Designing a minibinder for a Haladaptatus PIN domain nuclease

Target, a PIN domain nuclease from an unclassified Haladaptatus: MTVYVDTVYVETDFLLAITTDSDWHQLSVEEVLETYEVETSAFSYLELILAHAQHDFDCLSLVTNLLELVPVQDEQEKQAILKTVIYYERGMTPLDAFHAATADAREMDMLSPM

Starting binder, 71 residues: QSPKDERRFQESKSKAKDYIEFLKKAPPEEREIIEKNIAISLRLMKKYASPGQLKEVEELRKEAERVAAAQ

Structure prediction before any mutation:
Amino acid sequence: MTVYVDTVYVETDFLLAITTDSDWHQLSVEEVLETYEVETSAFSYLELILAHAQHDFDCLSLVTNLLELVPVQDEQEKQAILKTVIYYERGMTPLDAFHAATADAREMDMLSPM
Amino acid sequence: QSPKDERRFQESKSKAKDYIEFLKKAPPEEREIIEKNIAISLRLMKKYASPGQLKEVEELRKEAERVAAAQ
Repeated sequence: MTVYVDTVYVETDFLLAITTDSDWHQLSVEEVLETYEVETSAFSYLELILAHAQHDFDCLSLVTNLLELVPVQDEQEKQAILKTVIYYERGMTPLDAFHAATADAREMDMLSPM
Repeated sequence: QSPKDERRFQESKSKAKDYIEFLKKAPPEEREIIEKNIAISLRLMKKYASPGQLKEVEELRKEAERVAAAQ
């Protein structure tokens, strides 16, 4: 029987903890990264963007760096979140940016209700 | 250490150094995000570091702390 390193799903609070000395759920970030392969989804990254939306900051650099450390495995989701940051920096709200970026990543037209 | 890990180590090191230089000149409103990017880059360095390279990670972390404290 082959023993493999477990892969675990992490949420936005883990992404936030990576940048601080916060303990995440009584485990340190270092212990988690040494014990597990970690991954997440576009939704966690969207929440990260929302958490920083009231600051003028370089969202693209933060998201790009974090994606290398905590990947989003689905390529469409990954591209959607990268494009979300671009649209947000161009002046869209984070949620509108995410919808538009998701439609673009799926090569779909977007219908916008009035 | 694979050649892929060595390249990624050097890339992460370069990013950390660049952000540390940015921190020296940063206006107060930019400092938080730059410090976060330094922390991430140091974690990536550690991820790709060989045992002999861990000293470099520690040296850059100490430099970042000195720069942050000087502000």

The site was mostly helical, with hydrophobic target residues such as Ile18, Val29, Leu62, Leu66 and Leu69 alongside polar Ser61 and Asn65, acidic Glu30 and Glu68, and a loop from Asp21 to Gln26. The binder met it chiefly through its second helix. All structures and binding outcomes here were computed, not measured. Each candidate was made from the current lead, initially the starting binder, and compared with it.

Candidate 1. The mutation evaluated was I40L, and the result was a far looser predicted binder. In helix 2, Ile40 had packed against the target's Thr19, Asn65 and Leu66, but with leucine no reliable complex emerged. Both residues are hydrophobic and equal in size, so the position of the branch probably mattered.

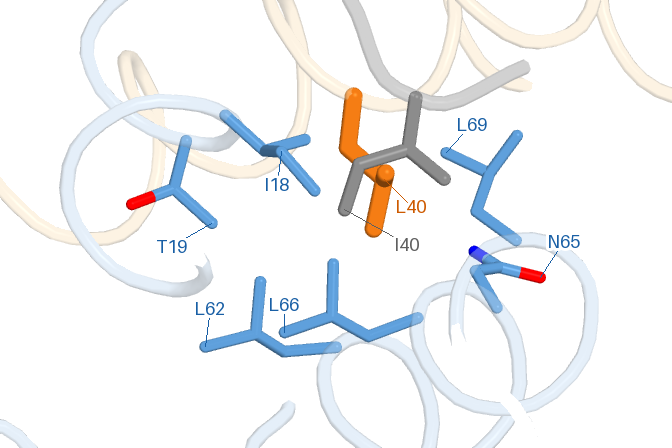
I40L beside target Thr19, Asn65 and Leu66, with the old side chain gray, the new one orange and target residues blue. In every panel, a dashed line is a polar contact in that particular model; the text counts only contacts that most of the models share.

Candidate 2. For the I33M variant, the predicted strength of binding persisted. Methionine lay against target Phe57 and Leu62 just as isoleucine had, suggesting that this hydrophobic patch accepted a flexible chain too. The lead kept Ile33.

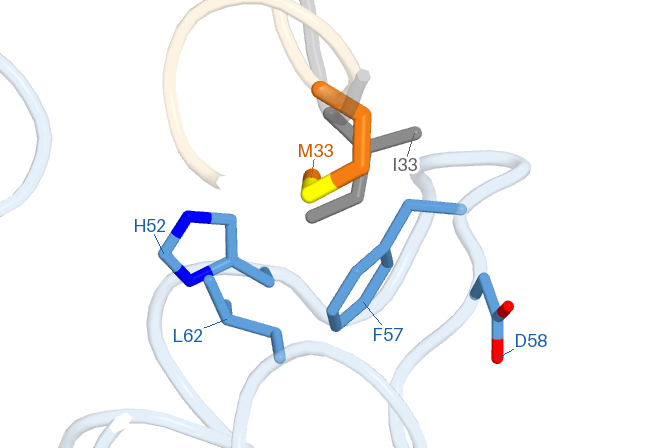
I33M with target Phe57 and Leu62.

Candidate 3. When we introduced K36N/I40L, we saw much looser modelled binding. Binder Lys36 had rested on target Thr19 and hydrogen-bonded to His52, a reach asparagine might lack. The variant could not be placed with confidence, but I40L alone had done the same, leaving the effect of K36N unknown.

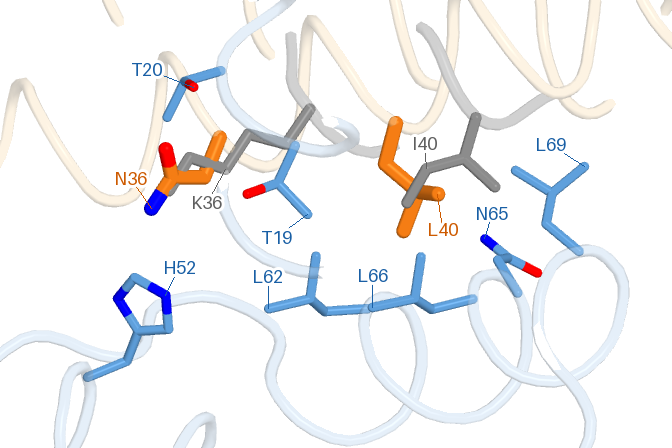
K36N/I40L near target Thr19, His52, Asn65 and Leu66.

Candidate 4. Put simply, K36R/K47Y made the binder stick far less tightly in the prediction. Arginine kept the charge at position 36 but added bulk, while tyrosine replaced a lysine that only grazed target Glu68 and Leu69. No dependable pose resulted, and neither mutation could be singled out.

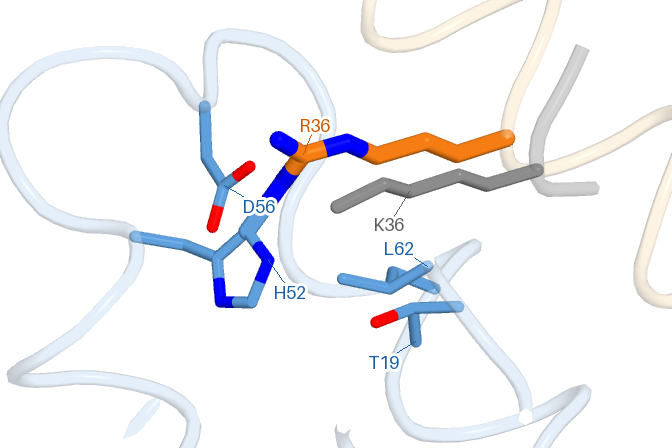
K36R near target Thr19 and His52.

Candidate 5. With K15R/I40L introduced, predicted affinity fell sharply, and the binding geometry was uncertain. Lys15, in helix 1, had made a hydrogen bond to target Asn65 and a salt bridge to Glu68. Arginine can in principle do both, and I40L was enough to account for the drop.

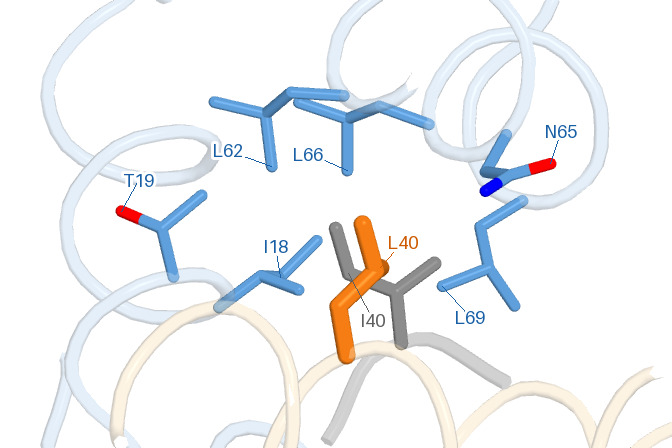
I40L among target Thr19, Leu62, Asn65 and Leu66.

Candidate 6. Evaluating I40R gave a much looser binder in the model, with no trustworthy pose. A long, charged side chain presumably did not suit the largely nonpolar space that Ile40 filled beside target Leu66.

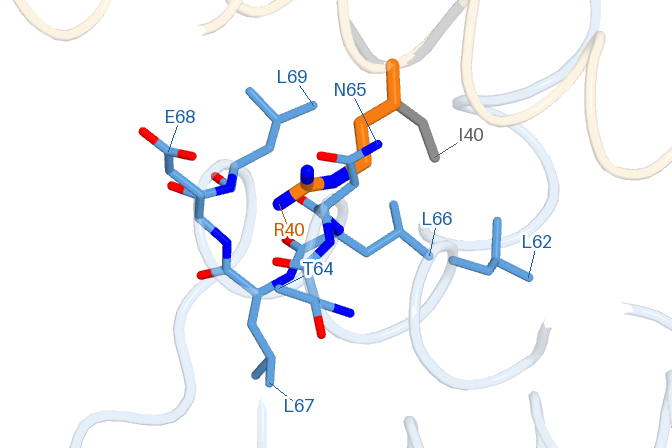
I40R laid onto the earlier design's pose, near target Leu62, Asn65 and Leu66.

Candidate 7. For the N37T variant, computed binding strength shrank greatly, and no convincing complex formed. Asn37, in helix 2, had hydrogen-bonded to target Ser61 and Asn65. Threonine's shorter, branched side chain probably could not replace an amide that both donates and accepts hydrogen bonds.

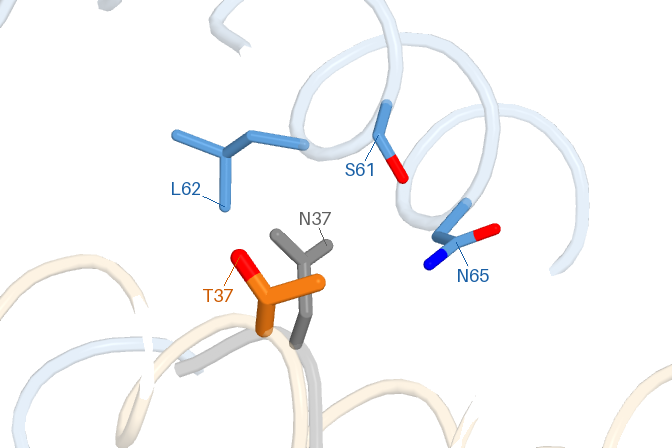
N37T with target Ser61, Leu62 and Asn65.

Candidate 8. On introducing R43A, we saw roughly steady predicted binding. Arg43 had bonded to the backbone of target Ile18, packed against Val29 and Leu69, and paired with Glu30. Alanine kept only the Leu69 contact, while binder Ile40 also reached Leu69 and binder Glu11 came near the like-charged target Glu68. Arginine's polar contacts apparently gave little net benefit, though the lead retained it.

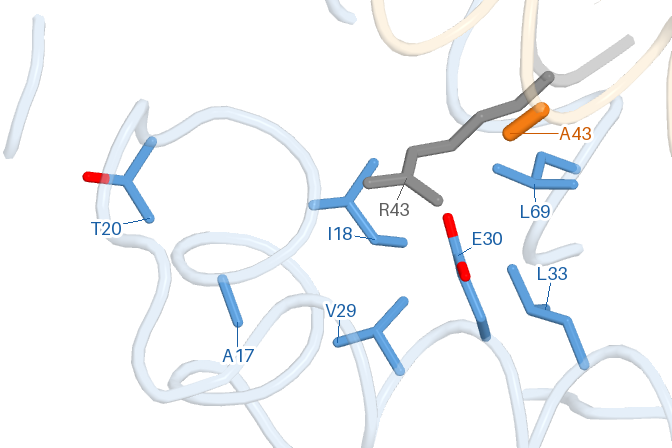
R43A near target Ile18, Val29, Glu30 and Leu69.

Candidate 9. R43G made the modelled binder stick far less tightly, without a reliable pose. Since alanine had been tolerated, losing the arginine was an unlikely explanation. Glycine probably loosened helix 2, and it also removed the last side-chain carbon able to touch target Leu69.

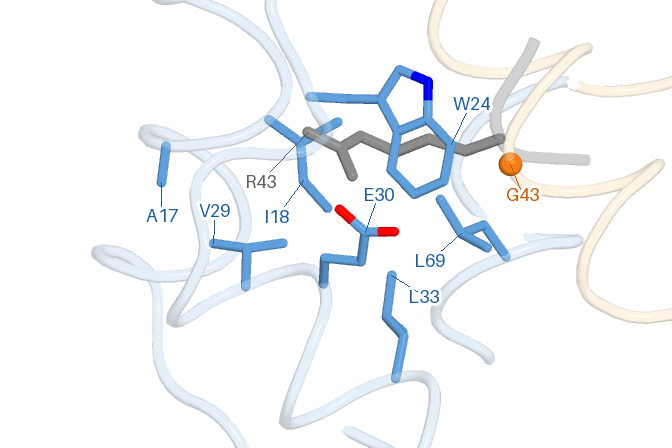
R43G near target Ile18, Val29 and Leu69.

Candidate 10. With N37D/K47A introduced, expected affinity fell steeply, and the binder's placement was unresolved. Aspartate resembles asparagine in shape but is charged and lacks its hydrogen-bond donor, which may have upset the pairing with target Ser61 and Asn65. The loss of binder Lys47 could also have contributed.

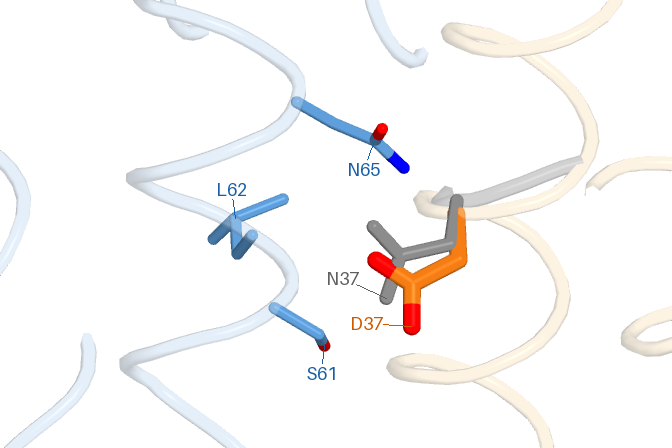
N37D laid onto the earlier design's pose, with target Ser61, Leu62 and Asn65.

Candidate 11. The pair evaluated was E35K/E56Q, which gave a tighter predicted binder and became the current lead. Neither position, in helices 2 and 3 respectively, touched the target consistently before or after, so contacts did not explain the gain. Removing negative charge may have suited this acidic target.

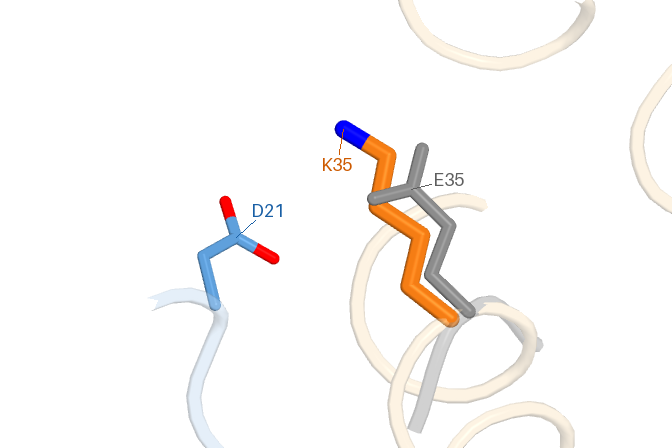
E35K with target Asp21.

Candidate 12. For the A39N/S41L variant, predicted binding strength grew, and both mutations were carried forward. Ala39 had only brushed target Ile18, whereas Asn39 bonded to the backbone of target Thr19. Leu41 packed against target Asn65, replacing serine's hydrogen bond. Binder Tyr19, Asn37 and Tyr48 gained hydrogen bonds to target Asp58, the Leu62 backbone and Glu68 respectively, while binder Lys15 lost its salt bridge. The credit could not be divided between the mutations.

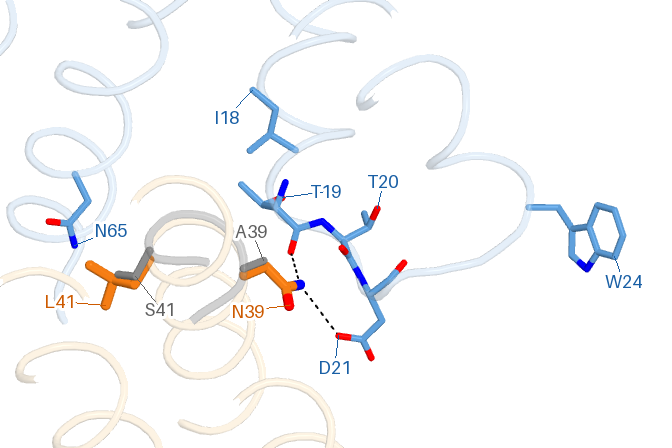
A39N/S41L with target Ile18, Thr19 and Asn65.

Candidate 13. When we introduced K15L/I40L, we saw far looser computed binding and no credible pose. Binder Lys15 by then hardly met target Asn65, whereas Ile40 packed against target Thr19, Leu62, Asn65 and Leu66. As before, leucine at position 40 was the likelier cause.

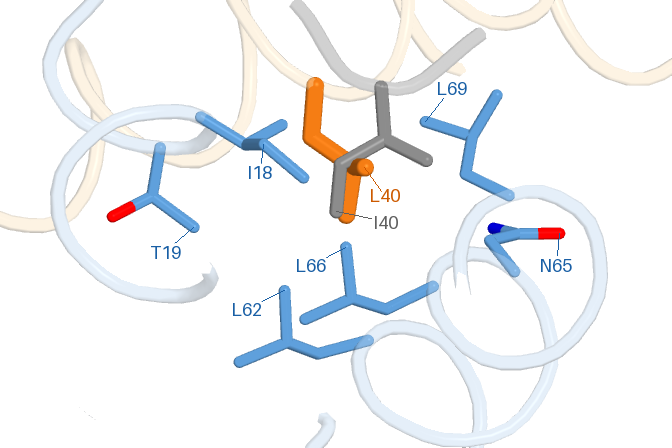
I40L surrounded by target Thr19, Leu62, Asn65 and Leu66.

Candidate 14. R43Y made the binder stick more tightly in the prediction and joined the current lead. Arginine had been hydrogen-bonding to target Gln26, pairing with Glu30 and touching Val29 and Leu69. Tyrosine spread across Ile18, Val29, Glu30, Leu33 and Leu69, suggesting that covering this mostly hydrophobic patch was worth more than the salt bridge. Binder Asn39 now bonded to the target's Ile18 backbone, while Tyr19 and Asn37 lost their recently gained bonds and Ile40 left target Thr19.

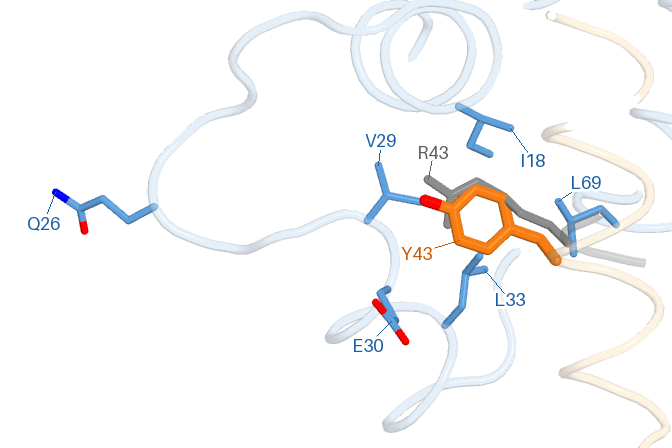
R43Y with target Ile18, Val29, Glu30, Leu33 and Leu69.

Candidate 15. With N39I introduced, predicted affinity rose, and this became the current lead. Isoleucine gave up the bond to the target's Ile18 backbone and packed against Trp24, whose broad ring plausibly favored a nonpolar partner. Binder Lys35 gained a bond to the target's Ser22 backbone, and Ile40 reached target Ile18 and Leu69. The binder's Lys36, Tyr43 and Lys46 lost their respective contacts with target His52, Ile18 and Glu30.

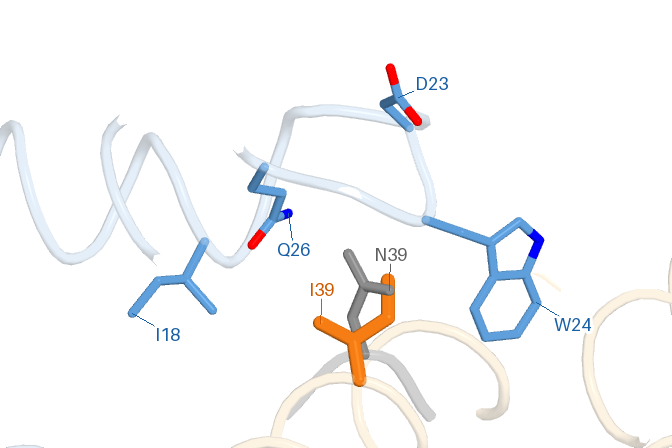
N39I with target Ile18 and Trp24.

Candidate 16. Evaluating E32Y/K47A gave a far looser predicted binder. Glu32 had scarcely reached target Ser22, and tyrosine instead leaned on His52 and His55. Alanine removed Lys47's salt bridge to target Glu37. Binder Lys35 also lost its bond to target Ser22, and Lys46 its packing on target Glu34. These losses may have outweighed the new packing, but neither mutation was tested alone.

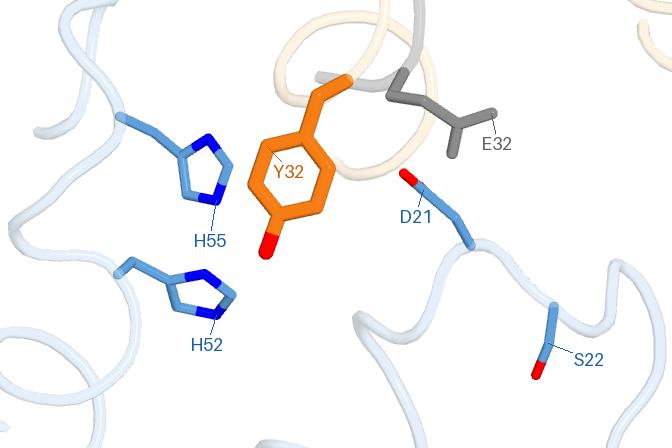
E32Y near target Ser22, His52 and His55.

Candidate 17. For the Y19F variant, modelled binding strength was about unchanged. Removing this helix 1 hydroxyl broke a hydrogen bond to target Ser61, leaving the ring just skimming Ser61 and Asn65. New contacts, from binder Ile33 to target Asp58 and from Asn37 to Ser61 and the Leu62 backbone, may have compensated. The lead kept Tyr19.

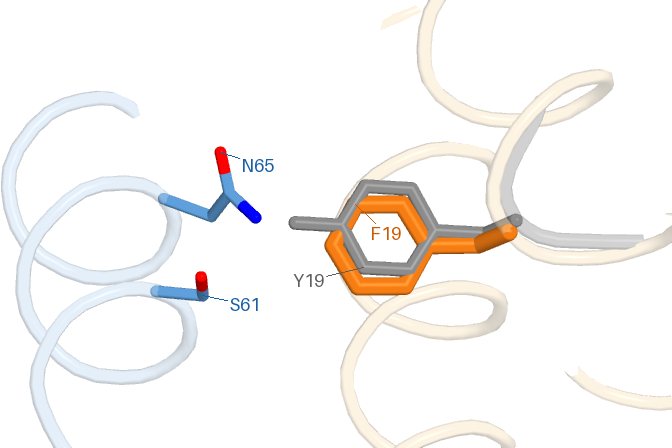
Y19F with target Ser61 and Asn65.

Candidate 18. On introducing K46N, we saw essentially steady predicted binding. Lys46 had packed and formed a salt bridge with target Glu34, while asparagine made no lasting contact. Binder Lys35 gained packing on target Ser22, and Ala68 lost it on target Trp24. The salt bridge seemed dispensable, but the lead kept Lys46.

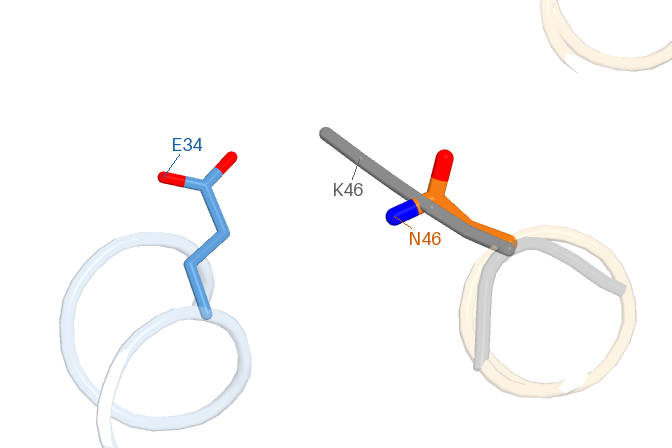
K46N with target Glu34.

The best design was candidate 15, carrying E35K/A39I/S41L/R43Y/E56Q relative to the start. It was predicted to bind far better, through a confidently modelled interface.

Final binder: QSPKDERRFQESKSKAKDYIEFLKKAPPEEREIIKKNIIILLYLMKKYASPGQLKQVEELRKEAERVAAAQ

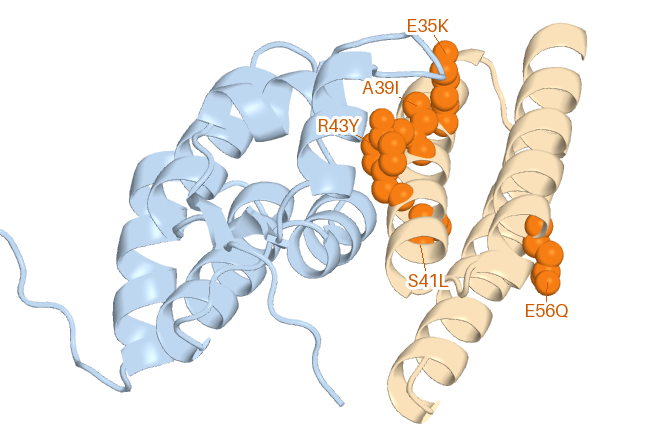
The final complex, with the target pale blue, the binder pale orange and side chains that differ from the start as orange spheres.

For this target, the predictions favored a helix anchored by isoleucine at binder position 40, against target Ile18, Leu62, Asn65, Leu66 and Leu69, and by asparagine at 37, bonded to target Ser61 and Asn65. They favored tyrosine at 43 over the target's Val29, Leu33 and Leu69, and isoleucine at 39 against target Trp24, which helix 3 also touched. Binder position 33 took isoleucine or methionine, and neither the Tyr19 hydroxyl nor the Lys46 charge appeared essential. Leu41 and the less acidic Lys35 and Gln56 were favored only as parts of paired changes.

The predictions argued against leucine or arginine at binder position 40, threonine and possibly aspartate at 37, and glycine at 43. Replacing binder Lys36 or Lys47 also called for caution, although those changes were never tested alone.